# Reshaping an antibody interface against a Deferribacterales cation transporter

Target (a Deferribacterales cation transporter, possibly just one domain): MLEDLIAAKKYVTVAHHVEGRIRLKVDPSVVKDPVSKKLEHISSSLPGVLDTRVNIMARSVVIRYDPNIIDPKTFEKLITTKDTEVCREILKRYEDTYLQS

Starting antibody Fv: VH: DVQLQESGPSLVKPSQTLSLTCSVTGDSVTSGLNSWIRKFPGNRLEYMGYVFYSGKKHYNPSLKSRISITRDTSKNQYYLDLNSVTTEDTATYYCANGQLYYWGQGTLVTVSA VL: DIVLTQSPATLSVTPGNSVSLSCRASQSVHKILHWYQQKSHESPRLLIKAAGSRNSGIPSRFSGSGSGTDFTLSINSVETEDFGMYFCQQSGKRSFTFGGGTKLEIK

Predicted starting complex, target first:
Amino acid sequence: MLEDLIAAKKYVTVAHHVEGRIRLKVDPSVVKDPVSKKLEHISSSLPGVLDTRVNIMARSVVIRYDPNIIDPKTFEKLITTKDTEVCREILKRYEDTYLQS
Amino acid sequence: DVQLQESGPSLVKPSQTLSLTCSVTGDSVTSGLNSWIRKFPGNRLEYMGYVFYSGKKHYNPSLKSRISITRDTSKNQYYLDLNSVTTEDTATYYCANGQLYYWGQGTLVTVSA
Amino acid sequence: DIVLTQSPATLSVTPGNSVSLSCRASQSVHKILHWYQQKSHESPRLLIKAAGSRNSGIPSRFSGSGSGTDFTLSINSVETEDFGMYFCQQSGKRSFTFGGGTKLEIK
């Protein structure tokens, strides 16, 4: 998951984010990267993600999520940060929080 | 595309350990949440446990002292060990990935003397 | 653990008619409730994720609704290939659980 997220992050930017719904702009060059086949799978591996719609032709990924399970600010930071250790810590904290529910 | 395949014995004696392998192709065993589920005679499903990306695990409390789920990333496999089986553990065992998005074909394990 | 209670246990329907299957949770699972179909001699198939999100390749006659503790799977104009078992499953809490199932049968 972490390595797939890092690979995918270089192709996306946040276009619009409201609580429970984030829209990402996708660089079409992602189709040449093997990670393009994993875009829906990466986000769907998090239990708080409700739906992921990938449309590379429209340069769009829309992720709907439960803000009571996934914190909106933390989720945006996971997508936008360039620091791999921050990504790792966010994912580990999410897993720990979920396993304590 | 992602495919999962269960393998292991079809017959196990009471008090022994049931050991199953899930072989994953088309994705890494570390890409998502990996699970074991079983279906009893009578069409009842039971979630046995799962492992996260980091290797952290959760087991069904009813199985807590008997179950172990492990993985081998070099073989792209994960495993179920269920200790001290009884005839009540007779079931079809499934491995599944990605919050049950992908399922194996299932393997029937009979526990009989 | 969160108990999921499915009703009815068996539902007899003539093809072409519409049905609704119920799943009730003993505690809120928010929207994190999934629906599966299992036909004889097949593995379960994910129909609906997170209460209402239809999985890729699932016919539009299947729809899901609900939040909290009360969830419904609706099948409009049941077809002969729809007969089999239907299960709900929650992952709103760490100990995932399945409902007891509803058998959808002809007539």
């Amino acid at each position: 998951m972490l390595e797939d997220l890092i690979a995918a992050k270089k192709y996306v930017t946040v276009a619009h984010h409201v609580e429970g719904r984030i829209r990402l702009k996708v660089d079409p060059s992602v189709v040449k990267d093997p990670v393009s086949k994993k875009l829906e799978h990466i986000s769907s591996s998090l239990p708080g993600v409700l739906d992921t719609r990938v449309n590379i032709m429209a340069r769009s990924v829309v992720i709907r999520y439960d803000p009571n399970i996934i914190d909106p600010k933390t989720f945006e930071k996971l997508i936008t940060t360039k620091d791999t250790e921050v990504c790792r810590e966010i994912l580990k904290r999410y897993e720990d929080t979920y396993l304590q529910s | 595309d992602v495919q999962l395949q269960e393998s292991g014995p079809s017959l196990v004696k009471p008090s022994q350990t049931l050991s199953l392998t899930c072989s994953v192709t088309g994705d890494s065993v570390t890409s998502g949440l990996n699970s074991w589920i079983r279906k009893f005679p009578g069409n009842r499903l039971e979630y046995m446990g799962y492992v996260f990306y980091s290797g952290k695990k959760h087991y069904n409390p009813s199985l807590k002292s008997r179950i172990s789920i492990t993985r081998d990333t070099s073989k792209n496999q994960y495993y179920l060990d269920l200790n001290s089986v009884t005839t009540e553990d007779t079931a079809t065992y499934y491995c599944a990935n990605g919050q049950l998005y992908y399922w194996g074909q299932g393997t029937l394990v009979t526990v009989s003397a | 653990d969160i108990v999921l209670t499915q009703s009815p246990a068996t539902l007899s329907v003539t093809p072409g008619n519409s049905v609704s299957l119920s799943c009730r949770a003993s505690q809120s699972v928010h929207k994190i409730l999934h629906w599966y179909q299992q036909k004889s001699h097949e593995s379960p198939r994910l129909l609906i994720k997170a209460a209402g999100s239809r999985n890729s390749g699932i016919p539009s006659r299947f729809s899901g609704s609900g939040s909290g503790t009360d969830f419904t799977l609706s099948i409009n104009s049941v077809e002969t290939e729809d007969f089999g078992m239907y299960f709900c499953q929650q992952s709103g809490k760490r100990s995932f659980t399945f409902g007891g199932g509803t058998k959808l049968e002809i007539k």

At the outset, the antibody covered the target's N-terminus, the stretch from Lys38 to Asp51, and the C-terminal helix, where acidic Glu95 and Asp96 lay beside the nonpolar surfaces of Tyr98 and Leu99. All structures and binding effects described here were computed, not measured.

Antibody residues are labelled VH or VL and numbered sequentially along each chain; unlabelled residues belong to the target. Each step was compared with the parent sequence, the best design up to that point.

## Step 1. VH Lys56→Arg / VL His30→Arg

VH Lys56, in CDR-H2, formed a salt bridge with Asp96 and lay against Leu99. VL His30, in CDR-L1, only grazed Asp66. The swaps were predicted to stabilize the complex, and the variant became the parent sequence.

VH Arg56 paired with both Glu95 and Asp96, despite approaching the positive Lys92. VL Arg30 formed a salt bridge with Asp66 and rested on Asn68. Arginine's long reach and broad charged group probably suited both acidic sites, although their contributions could not be separated.

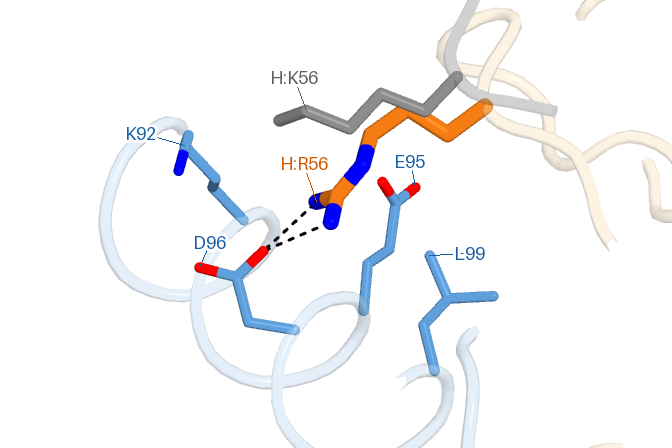
VH Lys56→Arg near Lys92, Glu95, Asp96 and Leu99, with the old side chain gray, the new one orange and target residues blue. Only one of the repeated predictions is pictured each time, with dashes for its possible hydrogen bonds; only those that persist from model to model count as bonds in the text.

## Step 2. VH Gly32→Ser / VH Phe52→Ile

VH Gly32, in CDR-H1, brushed Ser45, while VH Phe52, in CDR-H2, nestled among Pro47, Glu95, Tyr98 and Leu99. Computed binding fell sharply, and the parent was kept.

No reliable binding mode emerged. Isoleucine may have failed to fill the ring's place, or serine may have crowded a space that fitted glycine.

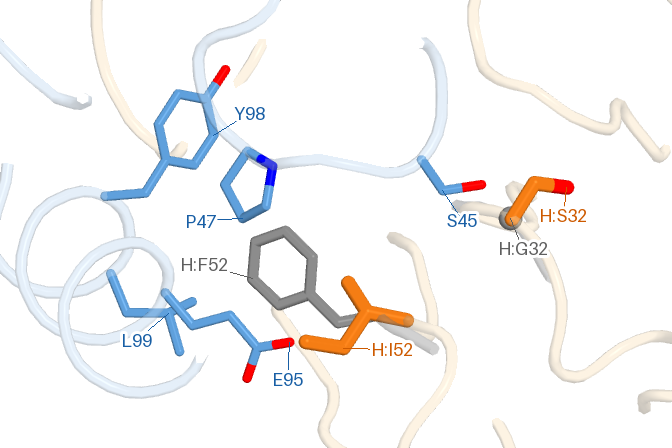
VH Gly32→Ser / VH Phe52→Ile, overlaid on the parent's pose, with Ser45, Pro47, Glu95, Tyr98 and Leu99.

## Step 3. VL Arg30→Gln / VL Ser56→Asn

VL Arg30 engaged Asp66 and Asn68; VL Ser56, in CDR-L2, had no lasting contact. The variant ranked far worse and was dropped.

VL Asn56 gained hydrogen bonds to Glu40 and Arg53, but VL Gln30 scarcely reached its neighbours, and CDR-L3 lost its packing against Ser101. The missing salt bridge was a plausible cause, since glutamine carries no charge.

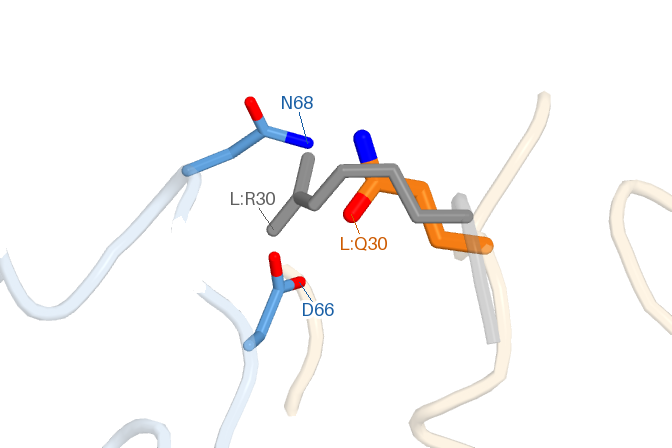
VL Arg30→Gln beside Asp66 and Asn68.

## Step 4. VH Tyr53→Asn

VH Tyr53, in CDR-H2, leaned on Met1, Leu91 and Glu95. Computed binding was essentially unchanged, and the parent stayed.

Of those contacts, the smaller asparagine kept only Met1, suggesting that the ring's others contributed little.

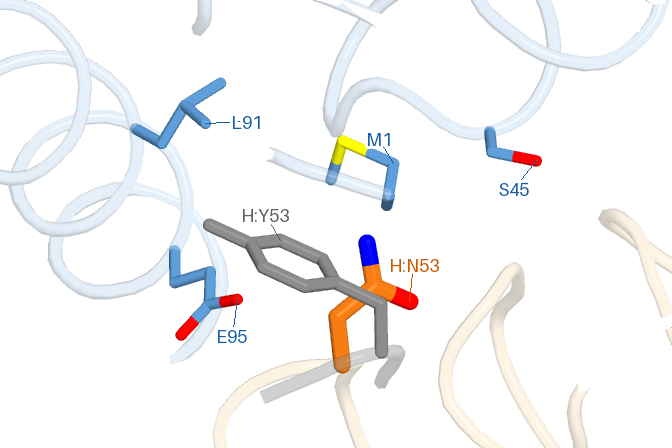
VH Tyr53→Asn with Met1, Ser45, Leu91 and Glu95.

## Step 5. VH Gly98→Glu / VL Arg30→Asp

VH Gly98, in CDR-H3, made no persistent contact, whereas VL Arg30 paired with Asp66. The swaps were predicted to destabilize the complex severely and were discarded.

The antibody could not be placed with confidence. An aspartate facing Asp66 would be expected to repel it, though glutamate might also have strained or crowded CDR-H3.

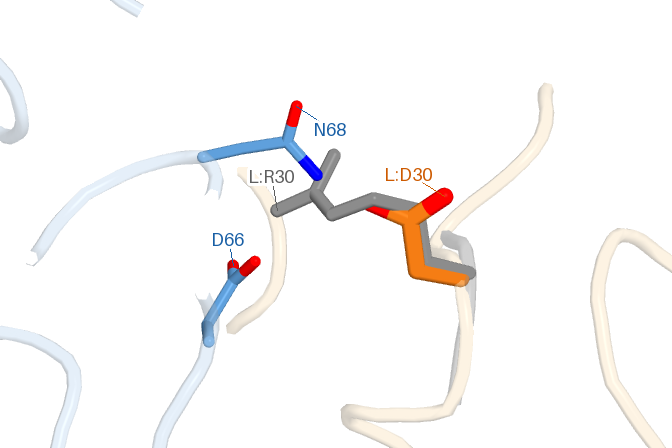
VL Arg30→Asp, superimposed on the parent's pose, near Asp66 and Asn68.

## Step 6. VH Leu100→Thr / VL Ser91→Asn

VH Leu100, in CDR-H3, had no steady partner on the target. VL Ser91, in CDR-L3, hydrogen-bonded to Tyr98 through its backbone. Computed binding went up, and both swaps were carried forward.

VL Asn91 kept that bond and added another through its side chain. VH Thr100 made no steady contact either, but neighbouring VH Gln99 gained a bond to the Leu46 backbone, and VL Arg94 one to the Ser101 backbone. Direct bonding, a subtle settling of the loops, or both could have helped.

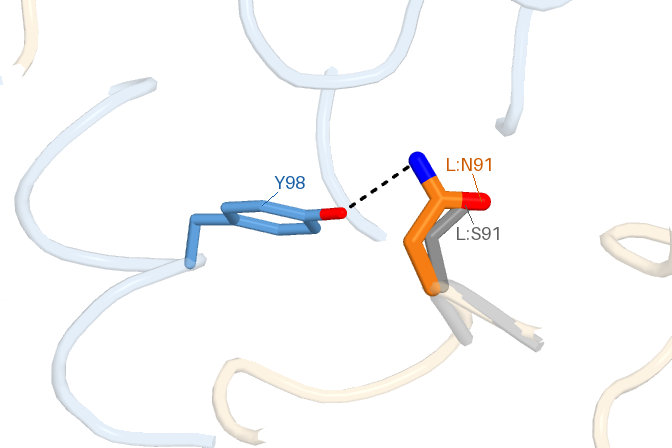
VL Ser91→Asn next to Tyr98.

## Step 7. VH Arg56→Trp / VL Arg94→Val

VH Arg56 bridged Glu95 and Asp96. VL Arg94, in CDR-L3, lay along Leu99 and Ser101 and hydrogen-bonded to their backbones. This pair ranked far worse, leaving the parent in place.

The modelled arrangement was too uncertain to read. Tryptophan could not supply the salt bridges, nor valine the side-chain hydrogen bonds, so either loss might have mattered.

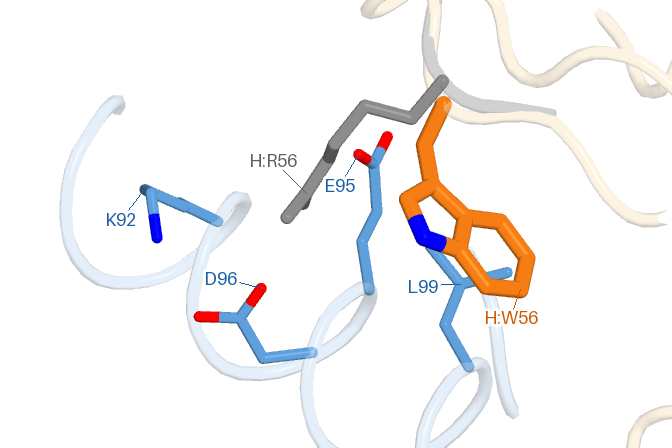
VH Arg56→Trp, placed on the parent's pose, with Lys92, Glu95, Asp96 and Leu99.

## Step 8. VH Phe52→Tyr / VH Ser54→Thr

In CDR-H2, VH Phe52 sat among Pro47, Glu95, Tyr98 and Leu99, and VH Ser54 hydrogen-bonded to Glu95. Computed binding dropped steeply, and neither swap was retained.

No dependable pose was found. The swaps added only a hydroxyl and a methyl group, which suggested little spare room for at least one of them.

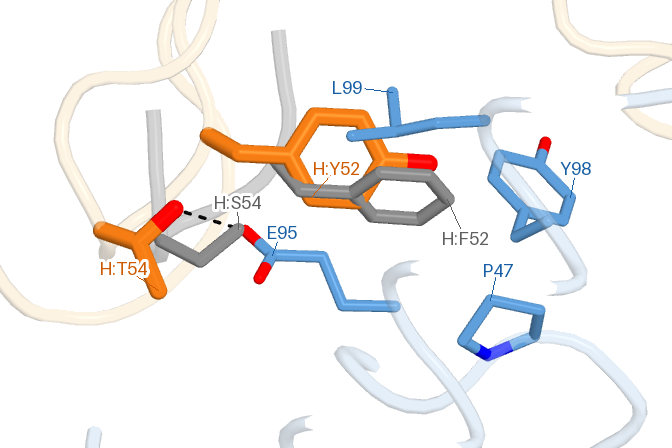
VH Phe52→Tyr / VH Ser54→Thr with Pro47, Glu95, Tyr98 and Leu99.

## Step 9. VH Tyr50→Lys / VL Arg94→His

VH Tyr50, in CDR-H2, lightly touched Tyr98 and Leu99, while VL Arg94 held Leu99 and Ser101. A large destabilization was predicted, so the parent remained.

VH Lys50 hydrogen-bonded to Tyr98, and VL His94 to the backbones of Tyr98 and Leu99. However, position 94 no longer reached Ser101, and Tyr98 lost its packing with VL Phe96 and its bond to the VL Asn91 side chain. Histidine's shorter reach, or lysine's charge beside a nonpolar patch, may have been responsible.

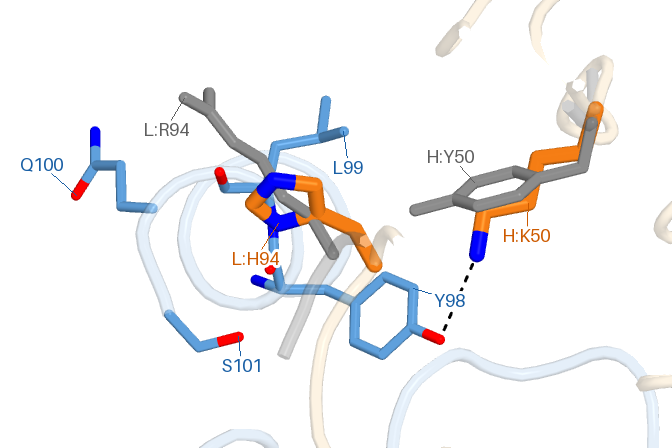
VH Tyr50→Lys / VL Arg94→His with Tyr98, Leu99, Gln100 and Ser101.

## Step 10. VL Arg94→Leu

Here VL Arg94, which bonded to the Leu99 and Ser101 backbones, was changed alone. Computed binding went down, and the swap was set aside.

Leucine packed against Tyr98 and Leu99 but made none of arginine's hydrogen bonds, and VL Asn91 lost its side-chain bond to Tyr98. Nonpolar contact apparently could not replace the polar hold on the target's tail.

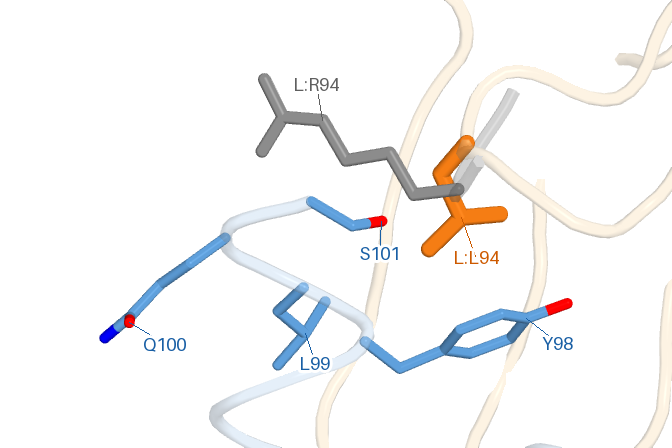
VL Arg94→Leu alongside Tyr98, Leu99, Gln100 and Ser101.

## Step 11. VL Gly92→Val

VL Gly92, in CDR-L3, had no stable contact. The variant ranked better and became the parent sequence.

Valine only skimmed Ile69 and Tyr98. Elsewhere, VH Tyr50 settled against Leu99 and VH Gln99 against Leu46 and Pro47, while the side-chain bonds from VL Ser53 to Asp51 and from VL Asn91 to Tyr98 disappeared. Valine's own contacts hardly explained the gain; it may have stiffened the loop or adjusted the antibody's seating.

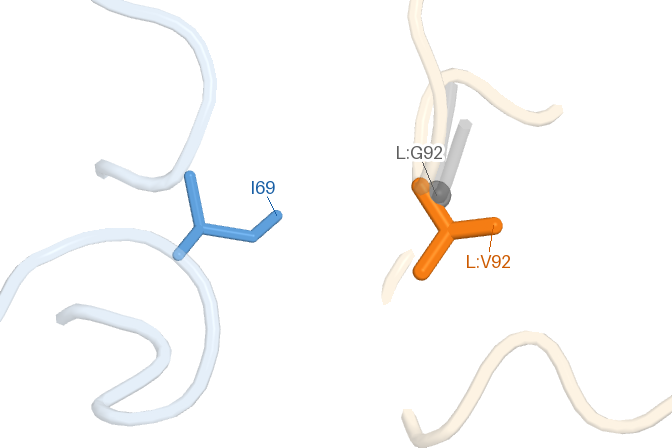
VL Gly92→Val near Ile69.

## Step 12. VH Ser31→Asn / VL Arg94→Gln

VH Ser31, in CDR-H1, hydrogen-bonded to Asp4; VL Arg94 now spanned Tyr98, Leu99 and Ser101. The variant ranked about level with the parent and was not adopted.

VH Asn31 kept Asp4 and added contacts with the Met1 backbone and Ile42. VL Gln94 preserved the packing and most of the hydrogen bonding. Length and polarity may therefore have mattered more than charge at position 94, unless VH Asn31 masked a loss.

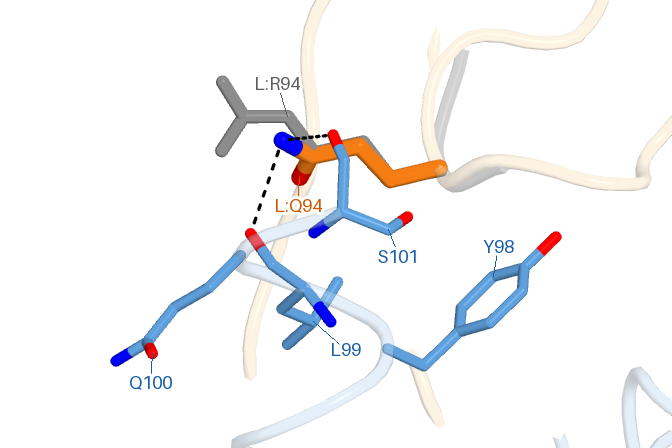
VL Arg94→Gln with Tyr98, Leu99, Gln100 and Ser101.

## Step 13. VH Tyr50→Gln / VL Ala50→Pro

VH Tyr50 rested on Leu99, and VL Ala50, in CDR-L2, on Leu50. The swaps were predicted to destabilize the complex greatly and were rejected.

Proline still met Leu50, but glutamine left Leu99 and only brushed Tyr98. VH Gln99 also lost its packing against Leu46 and Pro47. Removing the aromatic ring, or forcing proline's rigid backbone into CDR-L2, could have loosened the fit.

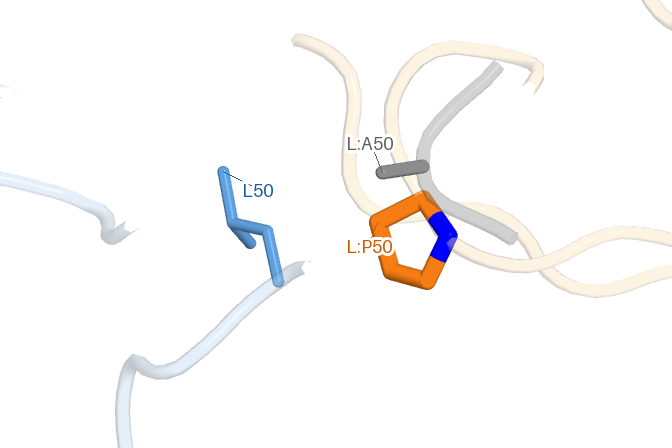
VL Ala50→Pro beside Leu50.

## Step 14. VH Gly98→Pro

VH Gly98 now made glancing contact with Ser44 and Ser45. The variant ranked worse, and the parent was retained.

Proline made no steady contact, and adjacent VH Gln99 lost its hydrogen bonds to the Ser44 and Leu46 backbones. Glycine's small size or flexibility probably allowed that glutamine to sit in its bonding position.

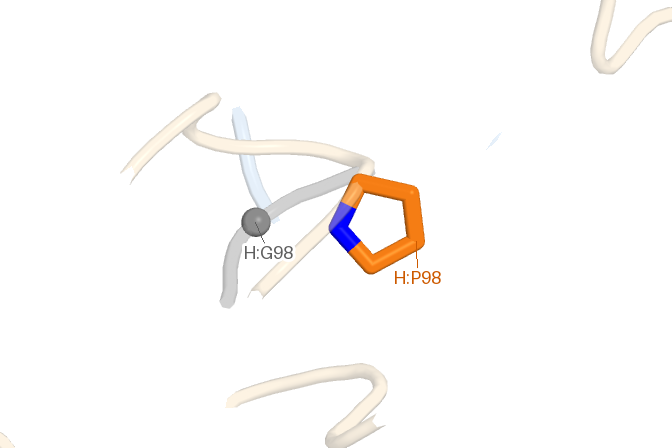
VH Gly98→Pro, with the parent laid onto the variant's pose and no target residue near enough to draw.

## Step 15. VL Ile32→Tyr / VL Ser53→Asn

VL Ile32, in CDR-L1, fitted against Leu50, Asp66 and Ile69. VL Ser53, in CDR-L2, touched Asp51 and hydrogen-bonded to Arg64. Computed binding declined markedly, and the swaps were not kept.

Asparagine reproduced serine's contacts, and tyrosine added packing against Gly48 and a bond to Asp66. Yet VH Gln99 lost its hold on Leu46 and Pro47. The extra bulk may have shifted the target away from CDR-H3, outweighing the local gains.

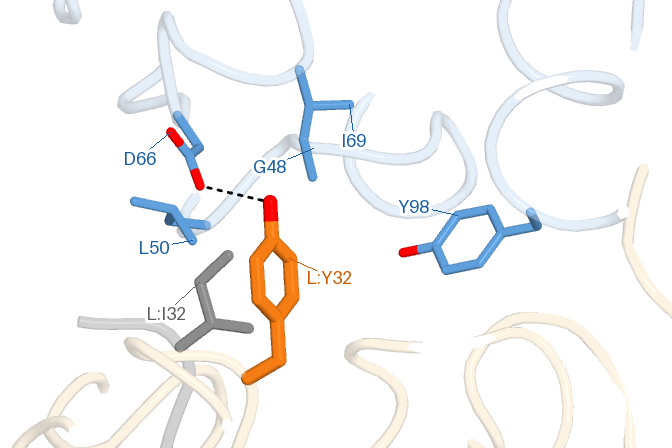
VL Ile32→Tyr among Gly48, Leu50, Asp66, Ile69 and Tyr98.

## The resulting design

The best design came from step 11 and carried VH Lys56→Arg / VH Leu100→Thr / VL His30→Arg / VL Ser91→Asn / VL Gly92→Val. It ranked far better than the start, with a confidently predicted interface.

Final antibody Fv: VH: DVQLQESGPSLVKPSQTLSLTCSVTGDSVTSGLNSWIRKFPGNRLEYMGYVFYSGRKHYNPSLKSRISITRDTSKNQYYLDLNSVTTEDTATYYCANGQTYYWGQGTLVTVSA VL: DIVLTQSPATLSVTPGNSVSLSCRASQSVRKILHWYQQKSHESPRLLIKAAGSRNSGIPSRFSGSGSGTDFTLSINSVETEDFGMYFCQQNVKRSFTFGGGTKLEIK

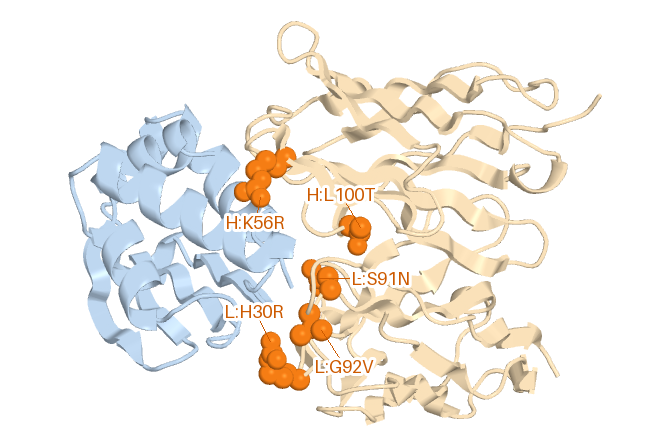
The final complex, with the target pale blue, the antibody pale orange and the side chains that differ from the start as orange spheres.

## What the target wants from a binder

The predictions favored positive charge opposite two acidic sites: arginine at VH 56 for Glu95 and Asp96, and at VL 30 for Asp66. Around Pro47, Tyr98 and Leu99 they favored the existing aromatic rings of VH Tyr50, VH Phe52 and VL Phe96, with compact VL Ile32 against Leu50 and Ile69. Most of this evidence came from paired swaps, and VL Phe96 was never varied.

Exposed target backbone called for long polar side chains: glutamine at VH 99 for Ser44, Leu46 and Val49, and arginine, or possibly glutamine, at VL 94 for the tail. Single swaps favored glycine over proline at VH 98 and valine over glycine at VL 92, while VH 53 tolerated asparagine.

The models argued against a nonpolar residue at VL 94 and, less directly, against removing or reversing the charge at VL 30 or adding bulk at VH 52, VH 54 or VL 32. New contacts brought no predicted benefit when they came at the expense of VH Gln99's hold on Leu46.